A surface that mixes charged side chains, exposed backbone and patches of hydrocarbon poses an awkward chemical problem: a binder has to cover the greasy parts while replacing the water it strips from the polar ones. The surface here belonged to GlcNAc-PI de-N-acetylase from the Terrabacteria group, and the binder was a nanobody. Every structure and every outcome described below was computed, and none was measured.

Target sequence: MTVADLLVVVAHPDDETLHCGGLLHRTALRGGTTVTVTLTRGGAGRTLGMCTEEDLPALREQELRRATEALGVTCAEVHDLPDGGLSDHEATGTTLVLEALRRWKPHRVVAFPPNGMNGHPDHRAAHRIALAALDRYQASPDVLLVTSTIQYTEPARPGFLDPRQVEAMRLPATLRMQVGDALEAKLRAMGHYETQARSVAKILRCYPETLLTEAFHRATG

Starting nanobody: QVQLVESGGGLVQAGGSLRLSCGASGTTDILNAMGWYRQASGKQRELVASIRSSGNTDYADSVKGRFTISRDNAKNTVYLQMNSLKPEDTAVYYCKALRLIEVDIFVYWGQGTQVTVSS

Predicted structure:
């Protein structure tokens, strides 16, 4: 049995790197035990011609393993709930996260905020899943919710929260981390997500500040 | 600058008892968690017991009912009472402490103290 210093709950392979890569790497550099819990294998994503649709979940899981290794993550737990369908599987997701909490007994947990950052329904479901699991968990870890100091300006997408709702629900950043000496590892981890190259390129072009600073809202205390 | 110093290790016969102590210096803040890990020769380091500043505890299954962890928050000191010792408990015991400052997570380790249980 090992106690995790940091446990991160996310929906898709790459979420952990994009939102918490600096925090994960810095914690690992300081000798901390870090765990990621990823609820889907990302099977509804683009293939970019690199594989069949049937093979994408396995490929994205391999990318996750390489990325989390580059960040120094101690253990990357990956589950296969349907990408695009987390809201239909919240009870199962809650059980999976609760089992991880009981196994790793983390001192700190990071999860998505209520708006899912960008309104993505799986991110919003992962938020509800993580909070439901924490509510059932007897210990009280320090809980951080990912947020941003920058307004999200993407156009409305089908199934996503309206951008005005995303902004209205955006949590204030009560904690900020300059990525600093963790930036090279974060970028290397992002590079392992070859199937996500279009998303990576968009972030580098449109939201470079989110690579340099990771922001959180402290949900406990 | 936080430093952890373990004491109380030694040689003991099976069935005996030892009490380990670990004091933290270099901070006036109460550490968020303190605990004990052990590493037997040729094996990976494993959790023995941990205790949070709230008093909440966790134990490895192999030591439940035999070992008791406690802490003195005012002194930033953690104790491990080890009873009914078995040869399988032979290991180097390491103190670990955790400090949460803002977004940062700081982890500290002691140098370790040897516990040897003879049959």
């Amino acid at each position: 049995m090992t106690v995790a210093d940091l446990l991160v709950v996310v929906a898709h392979p790459d979420d952990e790197t994009l939102h918490c890569g600096g925090l994960l790497h810095r914690t690992a550099l300081r000798g901390g035990t870090t765990v990621t819990v990823t609820l889907t294998r990302g099977g509804a994503g683009r293939t970019l011609g690199m594989c069949t649709e049937e093979d994408l979940p396995a490929l994205r899981e391999q990318e996750l393993r390489r990325a989390t290794e580059a960040l120094g993550v101690t253990c990357a737990e990956v589950h296969d709930l349907p990408d695009g369908g987390l809201s239909d599987h919240e009870a199962t997701g809650t059980t999976l996260v609760l089992e991880a909490l009981r196994r790793w007994k983390p001192h700190r947990v990071v999860a998505f905020p209520p708006n899912g950052m960008n309104g993505h329904p799986d991110h919003r479901a992962a938020h509800r899943i993580a909070l439901a699991a924490l509510d059932r968990y007897q210990a009280s870890p320090d809980v951080l919710l990912v947020t941003s100091t920058i307004q999200y300006t993407e156009p409305a997408r089908p199934g996503f929260l309206d951008p005005r709702q995303v902004e209205a629900m955006r949590l204030p950043a009560t904690l900020r981390m300059q990525v600093g000496d963790a930036l090279e590892a974060k970028l290397r981890a992002m590079g392992h997500y070859e199937t996500q190259a279009r998303s990576v390129a968009k972030i580098l072009r449109c939201y470079p500040e989110t690579l340099l600073t990771e922001a959180f809202h402290r949900a406990t205390g | 600058q936080v430093q952890l110093v373990e004491s109380g290790g030694g040689l003991v016969q099976a069935g005996g008892s030892l009490r380990l102590s670990c004091g933290a210096s270099g901070t006036t803040d109460i550490l968020n968690a303190m605990g004990w890990y052990r590493q037997a020769s040729g094996k990976q380091r494993e959790l023995v017991a941990s205790i949070r500043s709230s008093g909440n505890t966790d134990y490895a299954d192999s030591v439940k009912g035999r070992f008791t962890i406690s802490r003195d928050n005012a002194k930033n000191t953690v104790y491990l009472q080890m009873n009914s010792l078995k040869p399988e408990d032979t290991a180097v015991y390491y103190c670990k402490a955790l400090r949460l400052i803002e977004v940062d997570i700081f982890v500290y380790w002691g140098q370790g103290t040897q516990v040897t249980v003879s049959s």

Residues are numbered sequentially along each chain, without an antibody numbering scheme. In the starting model, the nanobody's CDR3 lay across a region that included the target's Asp5, Arg30 and Arg108. CDR2 met the target loop from Lys105 to His107, and framework Leu47 touched the target's N-terminus. Each mutant was compared with the reference, meaning the best design so far, which was initially the starting nanobody.

Placed in the reference, the CDR3 swaps p.Asp104Glu and p.Phe106Asn seemed strongly unfavorable to predicted binding. Asp104 had formed a salt bridge with the target's Arg30, and both it and Phe106 had rested against that arginine. The longer Glu104 bridged to the target's Arg26 as well as Arg30, while Asn106 offered Arg30 a hydrogen bond. The new polar contacts may have been poor compensation for the lost packing, although neither swap could be blamed individually.

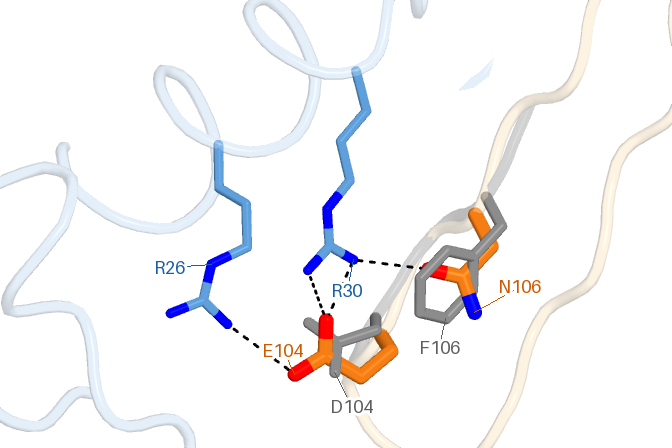
The p.Asp104Glu and p.Phe106Asn swaps near the target's Arg26 and Arg30, with old side chains in gray, new ones in orange and target residues in blue. Dashes in these pictures mark polar contacts in a single prediction; some don't hold up in repeat predictions, and the text doesn't count them.

With p.Arg52His in CDR2 and p.Phe106Lys in CDR3, the nanobody was predicted to bind far more loosely. Arg52 had hydrogen-bonded to the target's His107 and to the backbone of Lys105 and Pro106. The mutant could not be placed reliably, so any explanation was an inference: histidine lacks arginine's reach, and lysine would bring a positive charge to where the phenyl ring had met the target's Arg30.

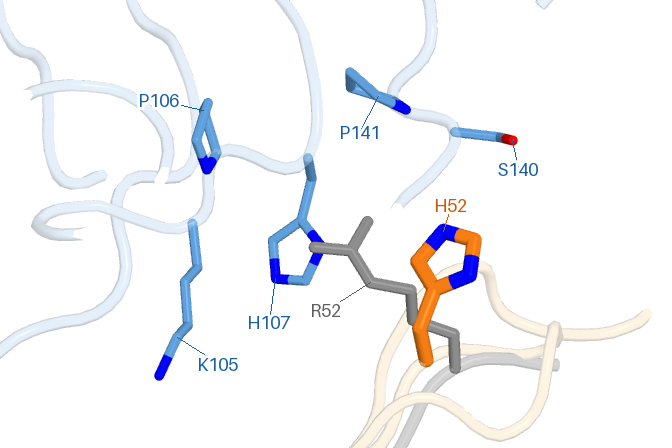
The p.Arg52His swap with the target's Lys105, Pro106, His107, Ser140 and Pro141.

The p.Arg52Ile mutant was expected to show weaker binding than the reference. Isoleucine only grazed the target's His107, and its side chain could make none of arginine's hydrogen bonds. The binder's Val107 picked up a contact with the target's Gly32, evidently too little to compensate. As a single swap, this showed that Arg52 itself mattered, probably as a long hydrogen-bond donor.

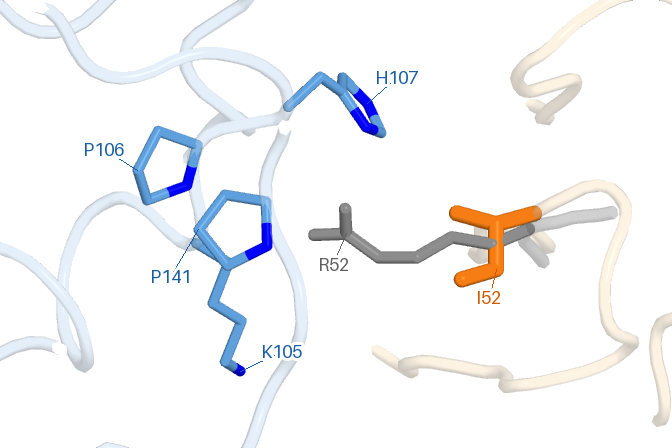
The p.Arg52Ile swap beside the target's Lys105, Pro106, His107 and Pro141.

The pair p.Arg52Lys and p.Ile105Thr was highly unfavorable for modelled binding, and no dependable pose emerged. Lysine kept the charge at position 52 but lacked the flat guanidinium group that can serve several acceptors at once. In CDR3, Ile105 had nestled against the target's Leu6 and Thr27, where threonine would be smaller and more polar. Either loss could have contributed.

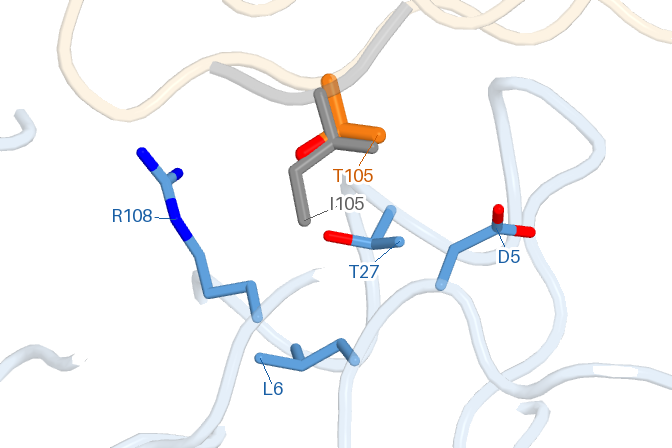
The p.Ile105Thr swap among the target's Asp5, Leu6, Thr27 and Arg108.

It seemed from the prediction that p.Asp104Gln together with p.Ile105Asn severely impaired binding. Again the nanobody's position was uncertain. Glutamine removed the charge that had paired with the target's Arg30, and asparagine put an amide where hydrocarbon had met the target's Leu6. The mutant presumably gave up a salt bridge and a hydrophobic contact side by side.

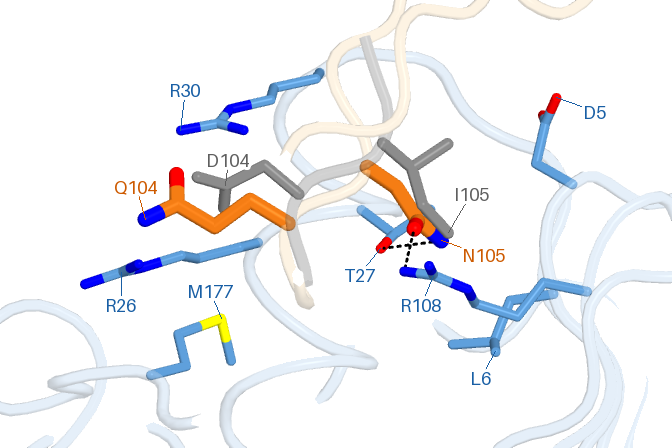
The p.Ile105Asn and p.Asp104Gln swaps with surrounding target residues, including Leu6, Thr27 and Arg30.

Once p.Val107His was introduced into CDR3, the nanobody was predicted to bind about as before. Valine had leaned on the target's Gly31, whereas the new histidine hydrogen-bonded to the target's Asp5. The binder's Asn56 also settled against the target's Ala139. However, the binder's Lys96 and Leu98 lost their contacts with Asp5, and Ile105 drew away from the target's Leu6. Gains and losses apparently cancelled, and the swap was not kept.

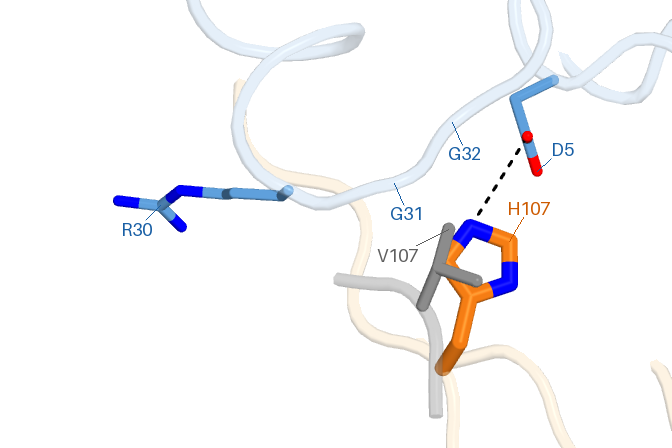
The binder's p.Val107His swap near the target's Asp5, Arg30, Gly31 and Gly32.

The p.Glu102Arg mutant was expected to bind much more weakly than the reference, and it gave no trustworthy model of the complex. Glu102, in CDR3, had touched the target's Leu175 and made a backbone hydrogen bond to the target's Arg108. Such a bond does not require a particular side chain, so a plausible cause was the reversal of charge on an arginine-rich stretch of the target.

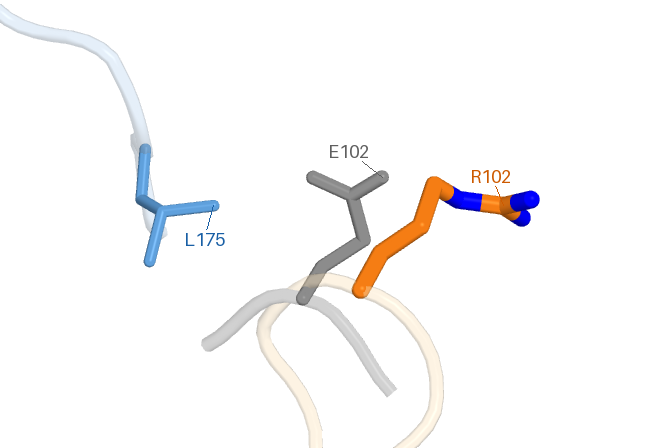
The p.Glu102Arg mutant laid onto the earlier design's pose, beside the target's Leu175.

Combining p.Val103Gln with p.Val107Lys was very unfavorable for predicted binding and left the pose unresolved. Val103, in CDR3, had sat against the target's Met177 and Phe216 while its backbone bonded to the target's Arg108. A glutamine on that nonpolar patch would probably be costly to desolvate. Lysine at 107 may have added to the damage, though histidine had been tolerated there.

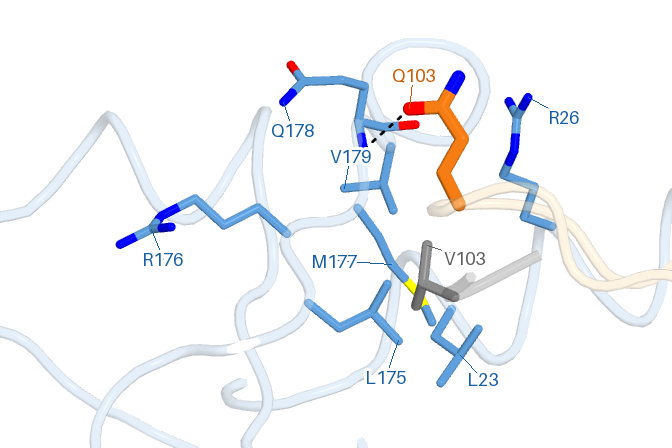
The p.Val103Gln swap with nearby target residues, including Leu23, Arg26, Leu175 and Met177.

On its own, p.Asp104Val appeared deeply unfavorable to computed binding. No convincing pose was found, but valine could not have replaced aspartate's salt bridge with the target's Arg30. Along with the earlier glutamate and glutamine mutants, this suggested that position 104 needed a negative charge, and perhaps a short side chain to carry it.

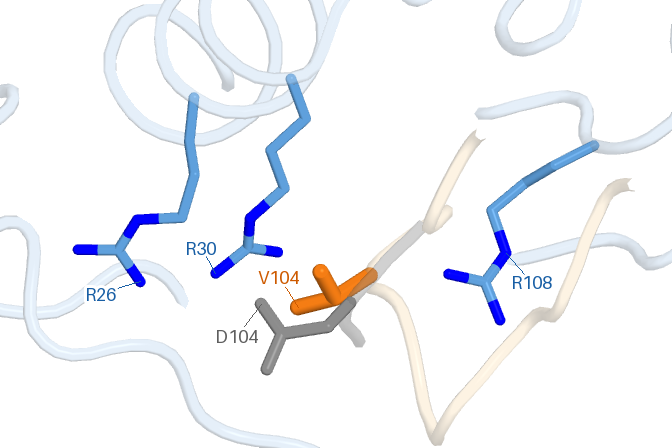
The p.Asp104Val mutant laid onto the earlier design's pose, near the target's Arg26, Arg30 and Arg108.

With p.Asn56Trp in CDR2 and p.Leu100Glu in CDR3, the nanobody was predicted to bind more tightly. Asn56 had scarcely reached the target's Ala139, while the broad indole of tryptophan covered both Gln138 and Ala139. Glu100 still lay against the target's Asp142, as leucine had, but now set one negative charge beside another. The binder's Leu47 and Ile105 also lost packing against the target's Met1 and Leu6, respectively. Tryptophan looked the likelier source of the gain, though the pair could not establish that. Both swaps entered the reference.

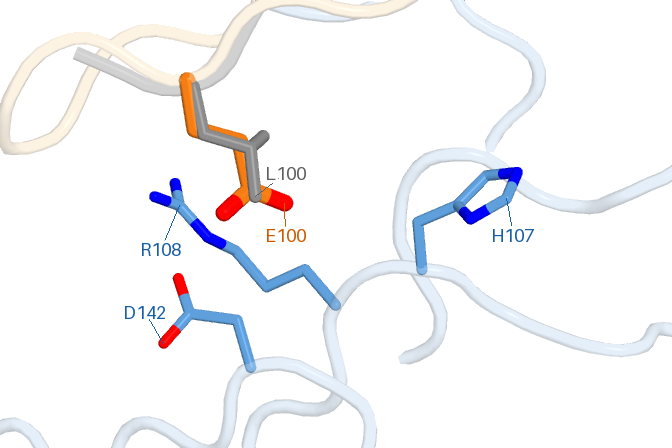
The p.Leu100Glu swap near the target's His107, Arg108 and Asp142.

The mutant carrying p.Lys96Arg and p.Ile101Lys, both in CDR3, was expected to show stronger binding than the reference. Arg96 preserved the salt bridge that lysine had made with the target's Asp5, and position 101 had no lasting contact with the target before or after. The contacts therefore did not explain the improvement, although a guanidinium can meet a carboxylate with better hydrogen-bond geometry than an amine can. Both swaps were carried forward.

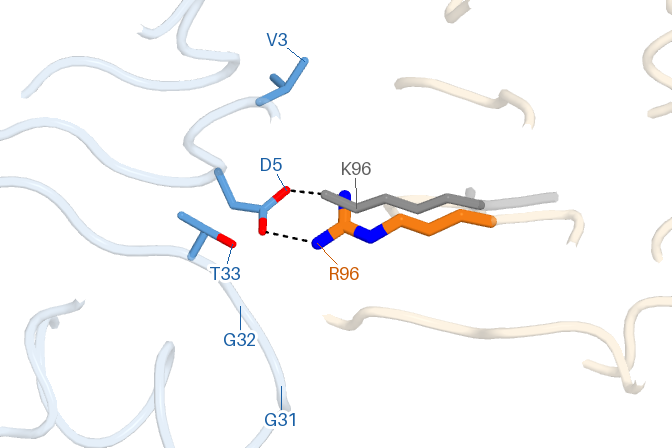
The p.Lys96Arg swap with the target's Val3, Asp5, Gly31, Gly32 and Thr33.

The reversion p.Arg96Lys was unfavorable for predicted binding. Lysine still paired with the target's Asp5, so the mere presence of a salt bridge did not distinguish the two residues. Because Lys101 stayed in place, this mutant isolated a real preference of the models for arginine at 96. The reference kept Arg96, and the value of Lys101 remained unknown.

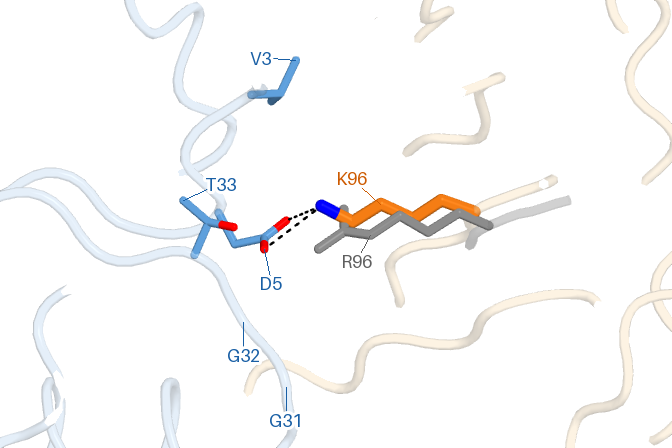
The p.Arg96Lys swap with the target's Val3, Asp5, Gly31, Gly32 and Thr33.

In the reference, p.Asp58Tyr in CDR2 plus p.Asp104Glu seemed markedly unfavorable to modelled binding. Tyr58 lay against the target's Lys105, as aspartate had. Glu104 bridged to the target's Arg26 and Arg30, but its packing moved from Arg30 to Arg26. Although the binder's Arg52 and Glu100 found new polar partners, Arg52 lost its bond to the Lys105 backbone, the binder's Tyr37 lost its bond to the target's Val3 backbone, and the binder's Ala33 left the target's His107. Both mutants containing Glu104 had now fared badly, which cast suspicion on the longer acid without isolating it.

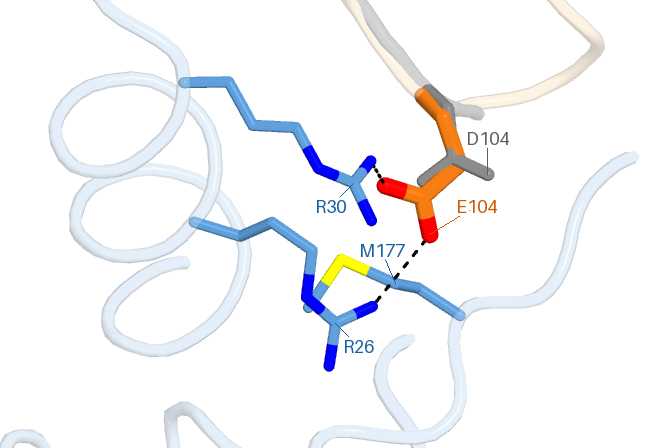
The p.Asp104Glu swap beside the target's Arg26, Arg30 and Met177.

When p.Leu98Ser and p.Glu100Asp were made in CDR3, the nanobody was predicted to bind more loosely. Leu98 had packed against the target's Asp5 and His107, which the small serine hardly reached, and the binder's Ala33 also lost His107. Asp100 gained a hydrogen bond to that histidine and a salt bridge with the target's Arg108, yet remained near the negative Asp142. The lost packing may have outweighed these polar gains.

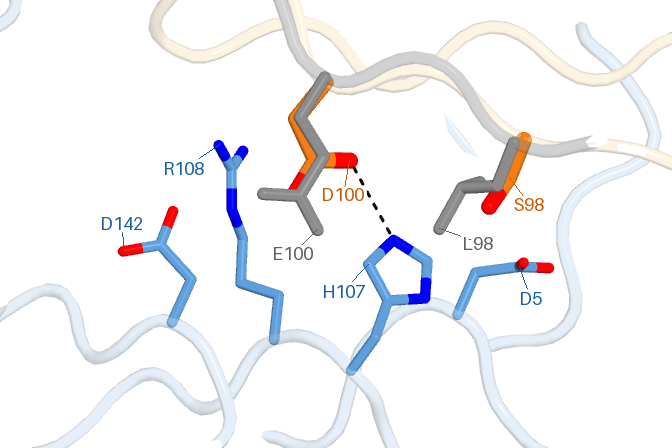
The p.Glu100Asp and p.Leu98Ser swaps among the target's Asp5, His107, Arg108 and Asp142.

The p.Glu100Leu mutant was predicted to bind more strongly than the reference. The restored leucine kept the packing against the target's Asp142 without the like-charge clash, and the binder's Ile105 regained the target's Leu6. This implied that Trp56 had driven the earlier gain while Glu100 had been a burden. Leu100 was adopted into the reference.

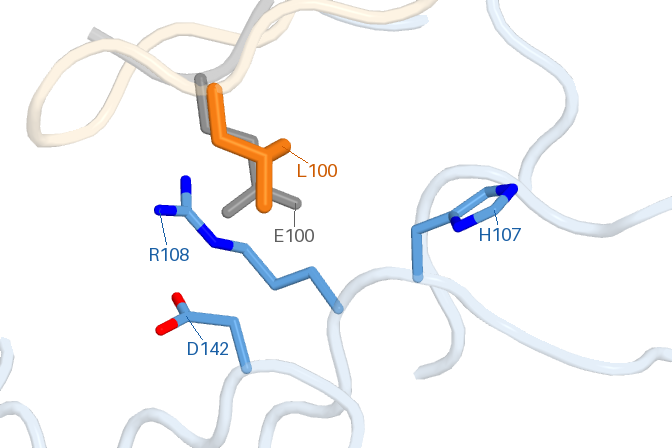
The p.Glu100Leu swap near the target's His107, Arg108 and Asp142.

Together, p.Arg52Gly and p.Val103Ile were strongly unfavorable for computed binding. Glycine gave up all of Arg52's contacts, which by now included a hydrogen bond to the target's Tyr137. Ile103 kept valine's contacts and extended to the target's Leu23 and Leu175, but framework Tyr37 lost its hold on the target's Thr2 and Val3. Given the earlier results at position 52, the missing arginine was the likelier cause, leaving isoleucine's own effect unsettled.

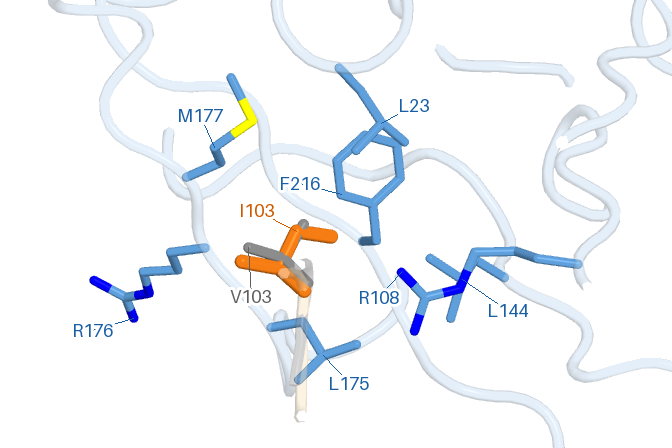
The p.Val103Ile swap with nearby target residues, including Leu23, Leu175, Met177 and Phe216.

The swaps p.Ser50Glu in CDR2 and p.Phe106Arg seemed to weaken predicted binding greatly. Serine had made no stable contact, whereas Glu50 hydrogen-bonded to the target's His107. Arg106 still lay against the target's Arg30, but now as a like charge. The binder's Trp56 and Asp58 gained interactions with the target's Lys105, while its Ala33 and Tyr37 lost some of theirs. Repulsion at Arg30 was plausible, though losing the aromatic ring would better account for all the replacements at 106, none of which was tested alone.

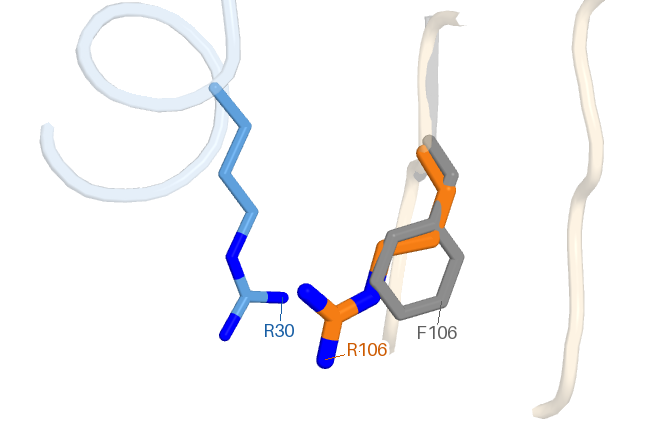
The p.Phe106Arg swap beside the target's Arg30.

The best design overall carried p.Asn56Trp, p.Lys96Arg and p.Ile101Lys. It was predicted to bind far better than the starting nanobody, with a confidently modelled interface.

Final nanobody: QVQLVESGGGLVQAGGSLRLSCGASGTTDILNAMGWYRQASGKQRELVASIRSSGWTDYADSVKGRFTISRDNAKNTVYLQMNSLKPEDTAVYYCRALRLKEVDIFVYWGQGTQVTVSS

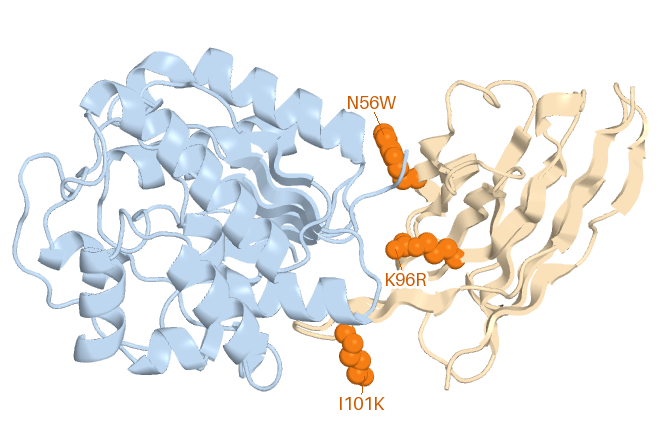
The whole final complex, with the target in pale blue, the binder in pale orange and the side chains that differ from the start as orange spheres.

For this target, the predictions favored a binder with well-matched polar anchors set among nonpolar side chains. The clearest requirements were Arg52 to hydrogen-bond with the target's Lys105 and Pro106 backbone, Arg96 to pair with the target's Asp5, and Asp104 facing the target's Arg26 and Arg30. Glu102 was preferred to arginine near the target's Arg108, and uncharged Leu100 to glutamate beside the target's Asp142. A large aromatic side chain at 56 appeared to suit the target's Gln138 and Ala139.

Less directly, since the evidence came from paired swaps, the models favored hydrophobic residues along CDR3: Leu98 against the target's His107, Val103 against Met177 and Phe216, Ile105 against Leu6 and Thr27, and Phe106 against Arg30. Position 107 accepted either valine or histidine. The predictions argued against replacing Arg52 or Asp104, making the packing residues polar, or placing like charges beside the target's arginines or Asp142. Extra hydrogen bonds and salt bridges generally brought no predicted benefit when existing packing was lost along the way.